# Mutating a minibinder against a Bacteroides lipocalin family protein

The target is a lipocalin family protein from Bacteroides, possibly a single domain of it.

Target sequence: MRTIISIILFCLCCSINAQTNTTSSNLLVGTWTFTDNESEKADDCFTKYRFVFQQDNKCSYWHDIGRISTGKSNYHRLIFEGLYDYQNIKKEIIIYINGDKDDILKIIIIKLSNDILIISDEAGNQMNLHKEQ

Starting binder sequence: MKKEEAIKIMKKVLKHPKVKEILKKRGNYKAADIEYKEEDGFIIVEAIFFKLGKPPKRYYLNLNNNVFTDEDGEVLIYFFFLLSLS

Computed backbone of the complex, before any changes:
Amino acid sequence: MRTIISIILFCLCCSINAQTNTTSSNLLVGTWTFTDNESEKADDCFTKYRFVFQQDNKCSYWHDIGRISTGKSNYHRLIFEGLYDYQNIKKEIIIYINGDKDDILKIIIIKLSNDILIISDEAGNQMNLHKEQ
Amino acid sequence: MKKEEAIKIMKKVLKHPKVKEILKKRGNYKAADIEYKEEDGFIIVEAIFFKLGKPPKRYYLNLNNNVFTDEDGEVLIYFFFLLSLS
Repeated sequence: MRTIISIILFCLCCSINAQTNTTSSNLLVGTWTFTDNESEKADDCFTKYRFVFQQDNKCSYWHDIGRISTGKSNYHRLIFEGLYDYQNIKKEIIIYINGDKDDILKIIIIKLSNDILIISDEAGNQMNLHKEQ
Repeated sequence: MKKEEAIKIMKKVLKHPKVKEILKKRGNYKAADIEYKEEDGFIIVEAIFFKLGKPPKRYYLNLNNNVFTDEDGEVLIYFFFLLSLS
């Protein structure tokens, strides 16, 4: 995926320019995924759920759909994109969908480390995501 | 009814406070896609909503009877004003 290479290069550039931001607070920046191989197994279908959080406060959420038998995802569905505000003290991510301050998704952070992101929405739906690198 | 009009009506339905409340309680935050469908003489508009880490859920507005349902056919809301508009 060419996007991963661009993200890595961007992170190195941000390292150079991180005088205004705390780089340790950037644990969230990156691509986080969870692959569901079970819900549609009878149809030979998997879904990879993918959050992308960028240094410039842009984010996106995708469903990457593929066939279990081939292990390849050929359909990448953008579900939403927006701007996010990482509220570290509250352990929350506030997403403004399409940058609209009236279209808000609040995400509760249960755990954030270098390689694990566990989040929940306000309805109790939980995702256990791993960082892609 | 034109496709564009049907989609516009569904967009208004999705912004209705009661619809927003029902969808939020079900863990649905944003329509990923809104599609016009014509099935068996009915004008149907489909809205596809994501859930975190789960397959999306589909919701339907039947413009012949102004009924908003989930994908299992459960009636969520009847809209009187849509009947007067169509």

All structures and effects on binding described here are computational predictions, not measurements.

## 1. Leu52Trp

The first candidate carries the binder mutation Leu52Trp and gives a predicted loss. Leu52 sits in a loop against target Phe51, Asp121 and Met127. With tryptophan, the binder cannot be placed reliably, perhaps because the indole is too bulky for this site. The starting sequence remains the working design.

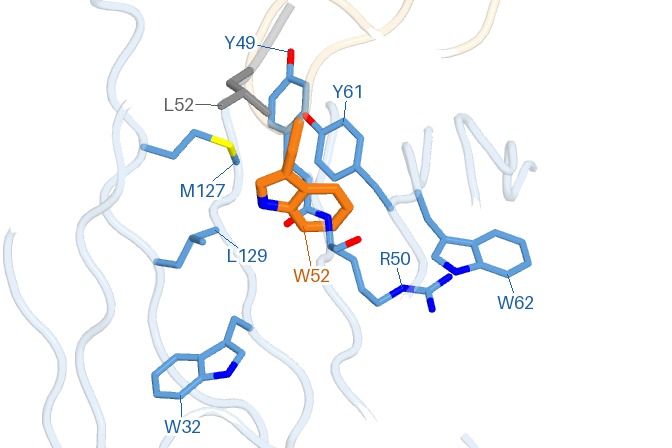
Leu52Trp overlaid on the earlier pose, with the old side chain gray, the new one orange and target residues, including Tyr49, Tyr61 and Met127, blue. Each close-up shows one of several predicted models, with close polar atoms joined by dashes; the text counts only contacts that most of the models share.

## 2. Asp33Asn

Asp33Asn produces a large predicted gain. Asp33, in the binder's first strand, forms a salt bridge with target Arg77. Neutral Asn33 instead makes a backbone-to-backbone hydrogen bond with target Ile79. Binder Lys30 gains contacts with target Ile104 and Leu105, and binder Ile48 with target Ile79, while binder Tyr29 stops packing against target Leu105 and Asp121.

Either residue has the backbone groups for the new bond, so removing the charge probably acts indirectly, letting the strand settle differently against the target's strand. This candidate becomes the working design.

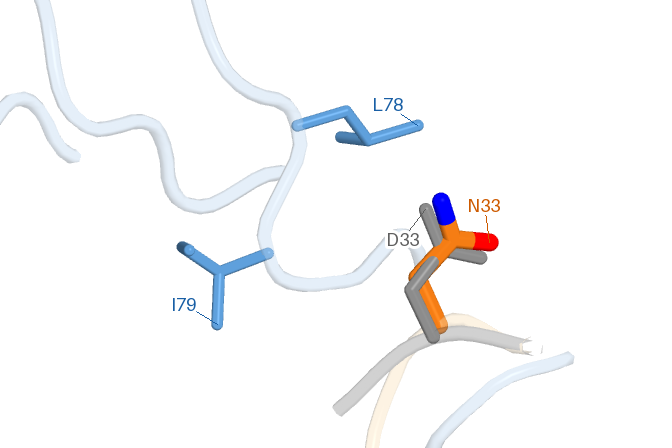
Asp33Asn beside target Leu78 and Ile79, with the old binder overlaid on the new pose.

## 3. Leu52Ile

The predicted effect of Leu52Ile is negative. Binder Leu52 now touches target Phe51, Tyr61, Asp121 and Met127, whereas isoleucine retains only Phe51 and Met127. The two residues are isomers, which points to shape as the cause: isoleucine branches nearer the backbone. Leucine stays.

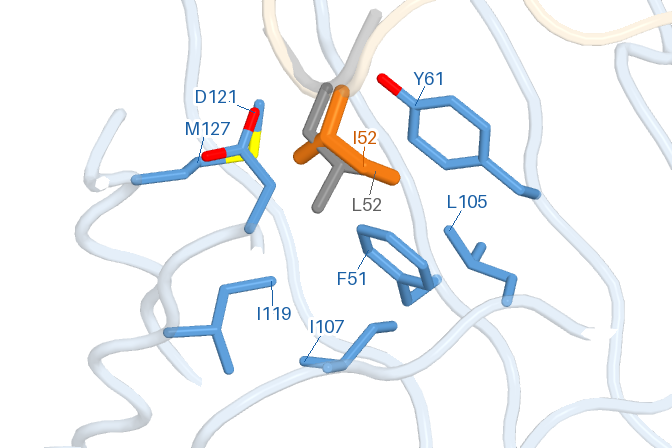
Leu52Ile among target residues including Phe51, Tyr61, Asp121 and Met127.

## 4. Tyr60Phe

Tyr60Phe brings a predicted gain and joins the working design. It removes a hydroxyl from the binder's third strand. Neither ring makes lasting contact with the target, so the contacts do not explain the improvement.

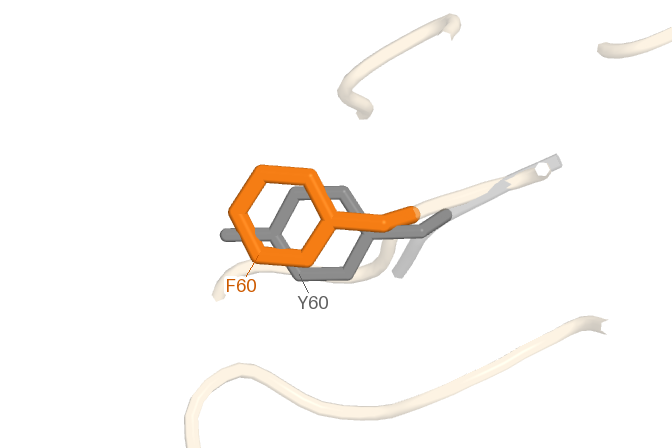
Tyr60Phe, with no target residue near enough to show.

## 5. Phe50Val

Phe50Val causes a large predicted loss. From the binder's second strand, Phe50 spans a hydrophobic patch of target Tyr61, Ile79, Phe80, Ile97 and Leu105. Valine reaches only Phe80.

Binder Ala32 and Asn33 also lose their contacts with target Ile79, and binder Ile48 leaves target Arg77, although binder Tyr29 returns to target Leu105 and Asp121. The ring appears both to cover the patch and to hold its neighbors in position, and it is retained.

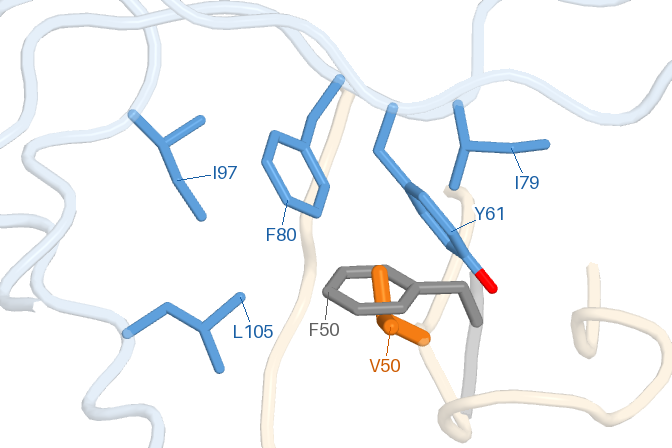
Phe50Val facing target Tyr61, Ile79, Phe80, Ile97 and Leu105.

## 6. Pro56Gln

For Pro56Gln, the predicted effect is strongly negative. The binder's loop proline rests against target His63 and Ile79, while the glutamine candidate has no dependable bound arrangement. Proline restricts the backbone and may keep this loop in a shape that fits. The mutation is discarded.

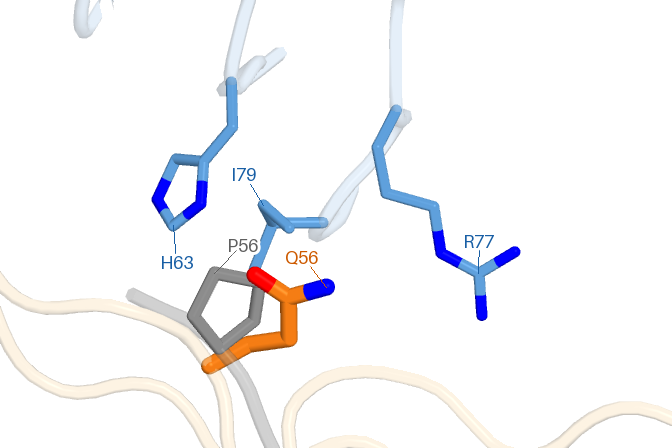
Pro56Gln near target His63, Arg77 and Ile79.

## 7. Phe68Leu

Phe68Leu is predicted to be neutral. Neither side chain at this position in the binder's fourth strand engages the target consistently. The working design keeps phenylalanine.

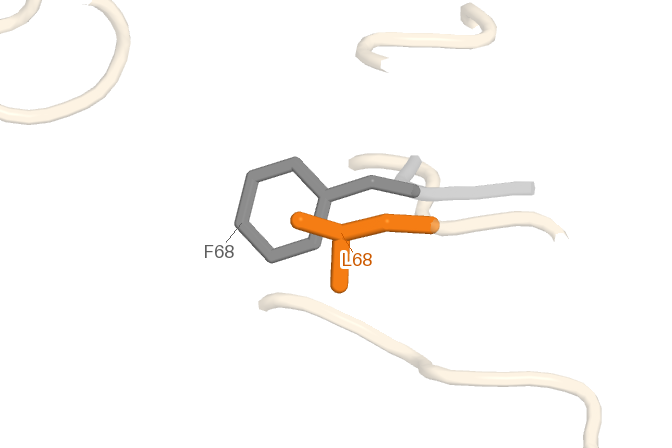
Phe68Leu, with no target residue within drawing distance.

## 8. Ala32Gly

A predicted gain follows from Ala32Gly. Alanine, in the binder's first strand, lies against target Ile79 and Phe80, which glycine only grazes. Binder Pro56 also loses contact with target Ile79. More contact is therefore not always better: removing the methyl group may relieve crowding or let the backbone adjust beside binder Asn33. Gly32 is carried forward.

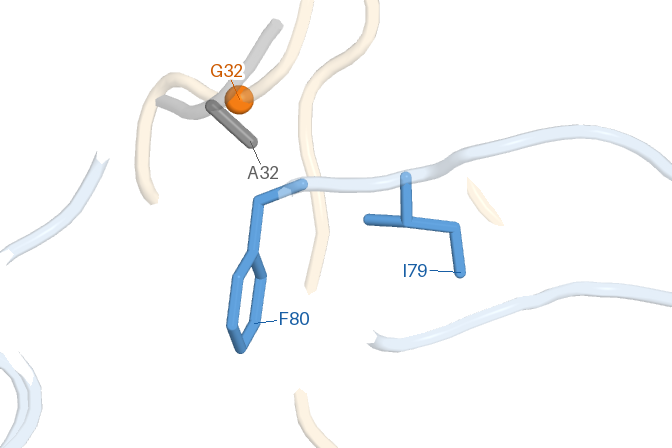
Ala32Gly next to target Ile79 and Phe80.

## 9. Pro56His

Pro56His results in a large predicted loss and is dropped. Binder Pro56 now leans only on target His63, yet replacing it again leaves the binder's placement uncertain. The similar results for histidine and glutamine suggest that proline's compact, rigid ring is what matters.

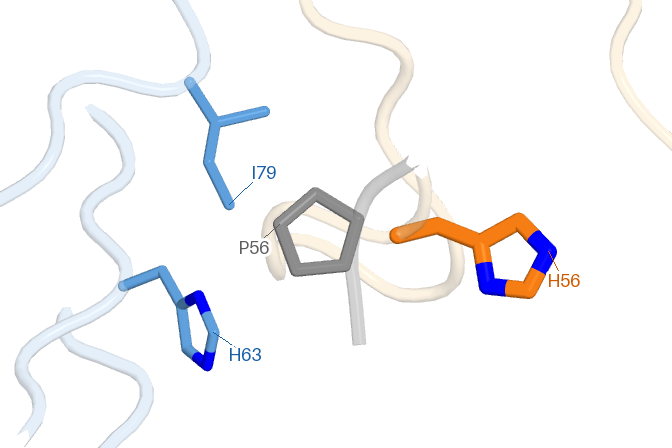
Pro56His overlaid on the earlier pose, near target His63 and Ile79.

## 10. Leu52Ile

In the current working design, Leu52Ile has a neutral predicted effect. Isoleucine keeps target Phe51, Tyr61 and Met127 and exchanges Asp121 for Leu105 and Ile107, while binder Ile48 loses target Arg77.

The same mutation gives a predicted loss in candidate 3, before Tyr60Phe + Ala32Gly. Those changes may let isoleucine seat more fully, a reminder that a mutation's effect depends on its background. With nothing gained, leucine remains.

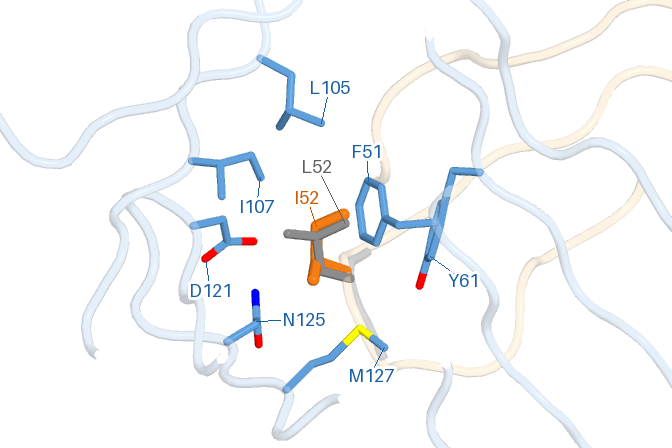
Leu52Ile among target residues including Phe51, Tyr61, Leu105, Ile107 and Met127.

## 11. Lys54Gln

Lys54Gln yields neither a predicted gain nor a loss. Both side chains in this binder loop merely brush target Tyr49 and Asn125, so the positive charge seems to contribute little. Lysine is kept.

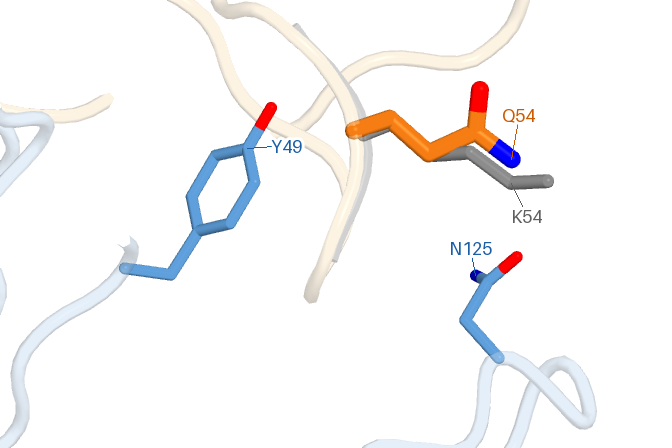
Lys54Gln near target Tyr49 and Asn125.

## 12. Ala31Leu

With Ala31Leu, predicted binding is essentially unchanged. Like alanine, leucine in the binder's first strand only skims target Ile97, so the extra hydrophobic surface apparently finds little to cover. The mutation is not adopted.

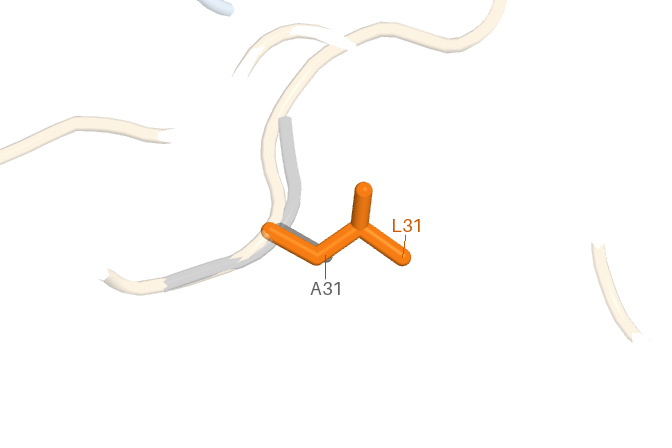
Ala31Leu, with no target residue close enough to appear.

## 13. Lys30Pro

The predicted effect of Lys30Pro is strongly negative. Binder Lys30 lies along target Ile97 and Leu105, forms a salt bridge with Asp103 and hydrogen-bonds to the backbone of Ile104. Proline keeps only a faint contact with Leu105 and may also distort the binder's first strand. New contacts from binder Gly53 to target Tyr49 and binder Pro56 to target Ile79 do not compensate, and lysine stays.

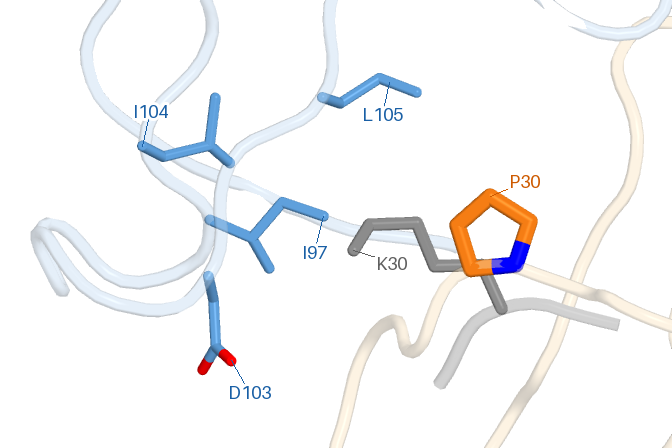
Lys30Pro beside target Ile97, Asp103, Ile104 and Leu105.

## 14. Ile48Met

Ile48Met is neutral in the prediction. Either side chain reaches from the binder's second strand to target Arg77 and Ile79, suggesting some tolerance of shape. Binder Pro56 regains target Ile79, while binder Arg58 stops packing against target Arg77. The working design retains isoleucine.

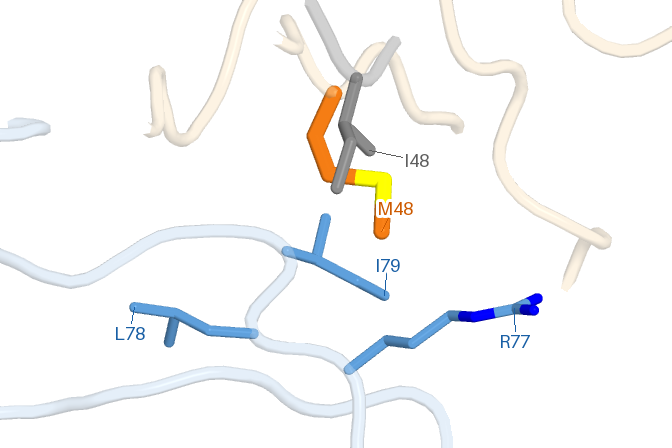
Ile48Met alongside target Arg77, Leu78 and Ile79.

## 15. His16Asn

His16Asn makes no appreciable predicted difference. This binder loop position has no persistent target contact with either residue, and histidine is left in place.

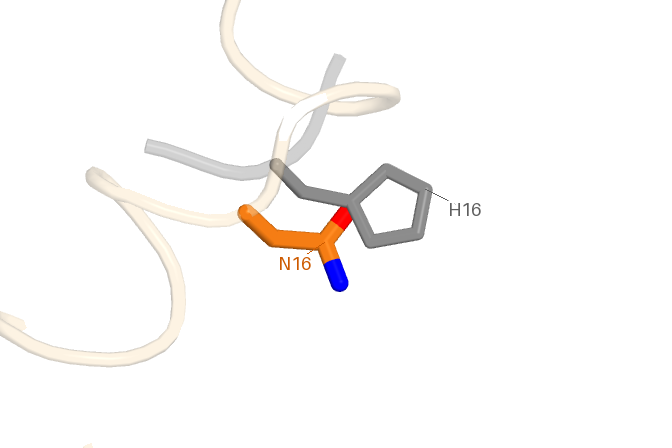
His16Asn, with no target residue in range.

## 16. Gly32Gln

Gly32Gln leads to a large predicted loss. Binder Gly32 lightly touches target Ile79 and Phe80, but with glutamine no reliable complex emerges. Together with glycine's advantage over alanine, this suggests that there is little room for a side chain. Glycine is retained.

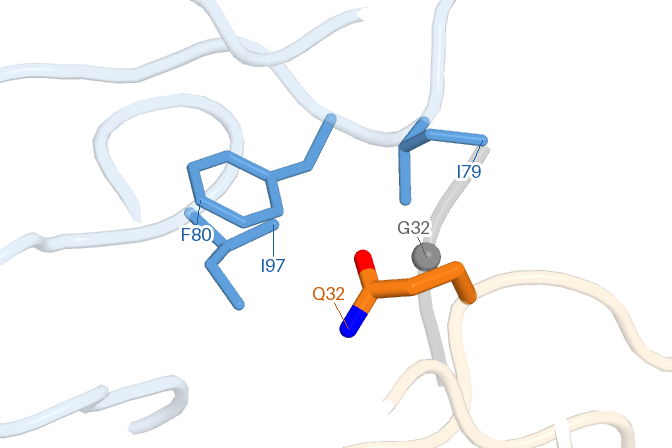
Gly32Gln near target Ile79, Phe80 and Ile97.

## The final design and what the target favors

The best design is candidate 8, which carries Asp33Asn + Tyr60Phe + Ala32Gly. It shows a large predicted gain over the start, and its interface is modelled with confidence.

Final binder sequence: MKKEEAIKIMKKVLKHPKVKEILKKRGNYKAGNIEYKEEDGFIIVEAIFFKLGKPPKRYFLNLNNNVFTDEDGEVLIYFFFLLSLS

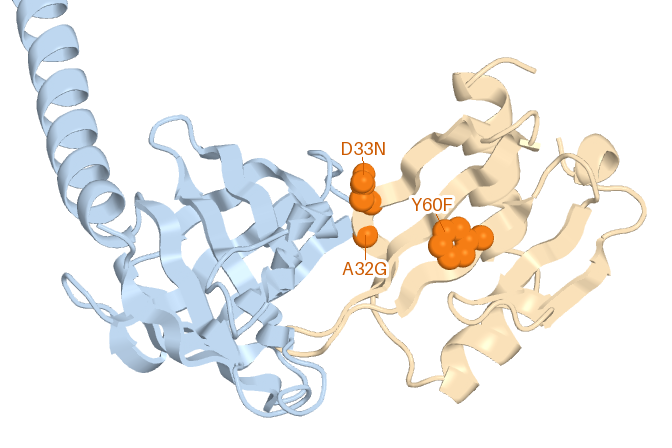
The final complex, with the target pale blue, the binder pale orange and the changes Asp33Asn + Tyr60Phe + Ala32Gly marked by orange spheres.

The predictions favor a binder that covers the hydrophobic side chains of the target's strands. A large aromatic ring at binder position 50 spans target Ile79, Phe80, Ile97 and Leu105. A medium aliphatic residue at position 52 meets target Phe51, Tyr61 and Met127, with leucine more dependable than isoleucine. Position 48 accepts isoleucine or methionine.

Along the binder's first strand, they favor glycine at 32, neutral asparagine at 33 with its backbone bonded to target Ile79, and lysine at 30, which combines nonpolar contact with a salt bridge to target Asp103. Proline is preferred at binder position 56, against target His63, and phenylalanine at 60 for reasons the contacts do not reveal.

The binder changes to avoid, according to the predictions, are shrinking Phe50 to valine, adding bulk at 32 or 52, restoring aspartate at 33, placing proline at 30 and replacing Pro56 with a larger polar residue.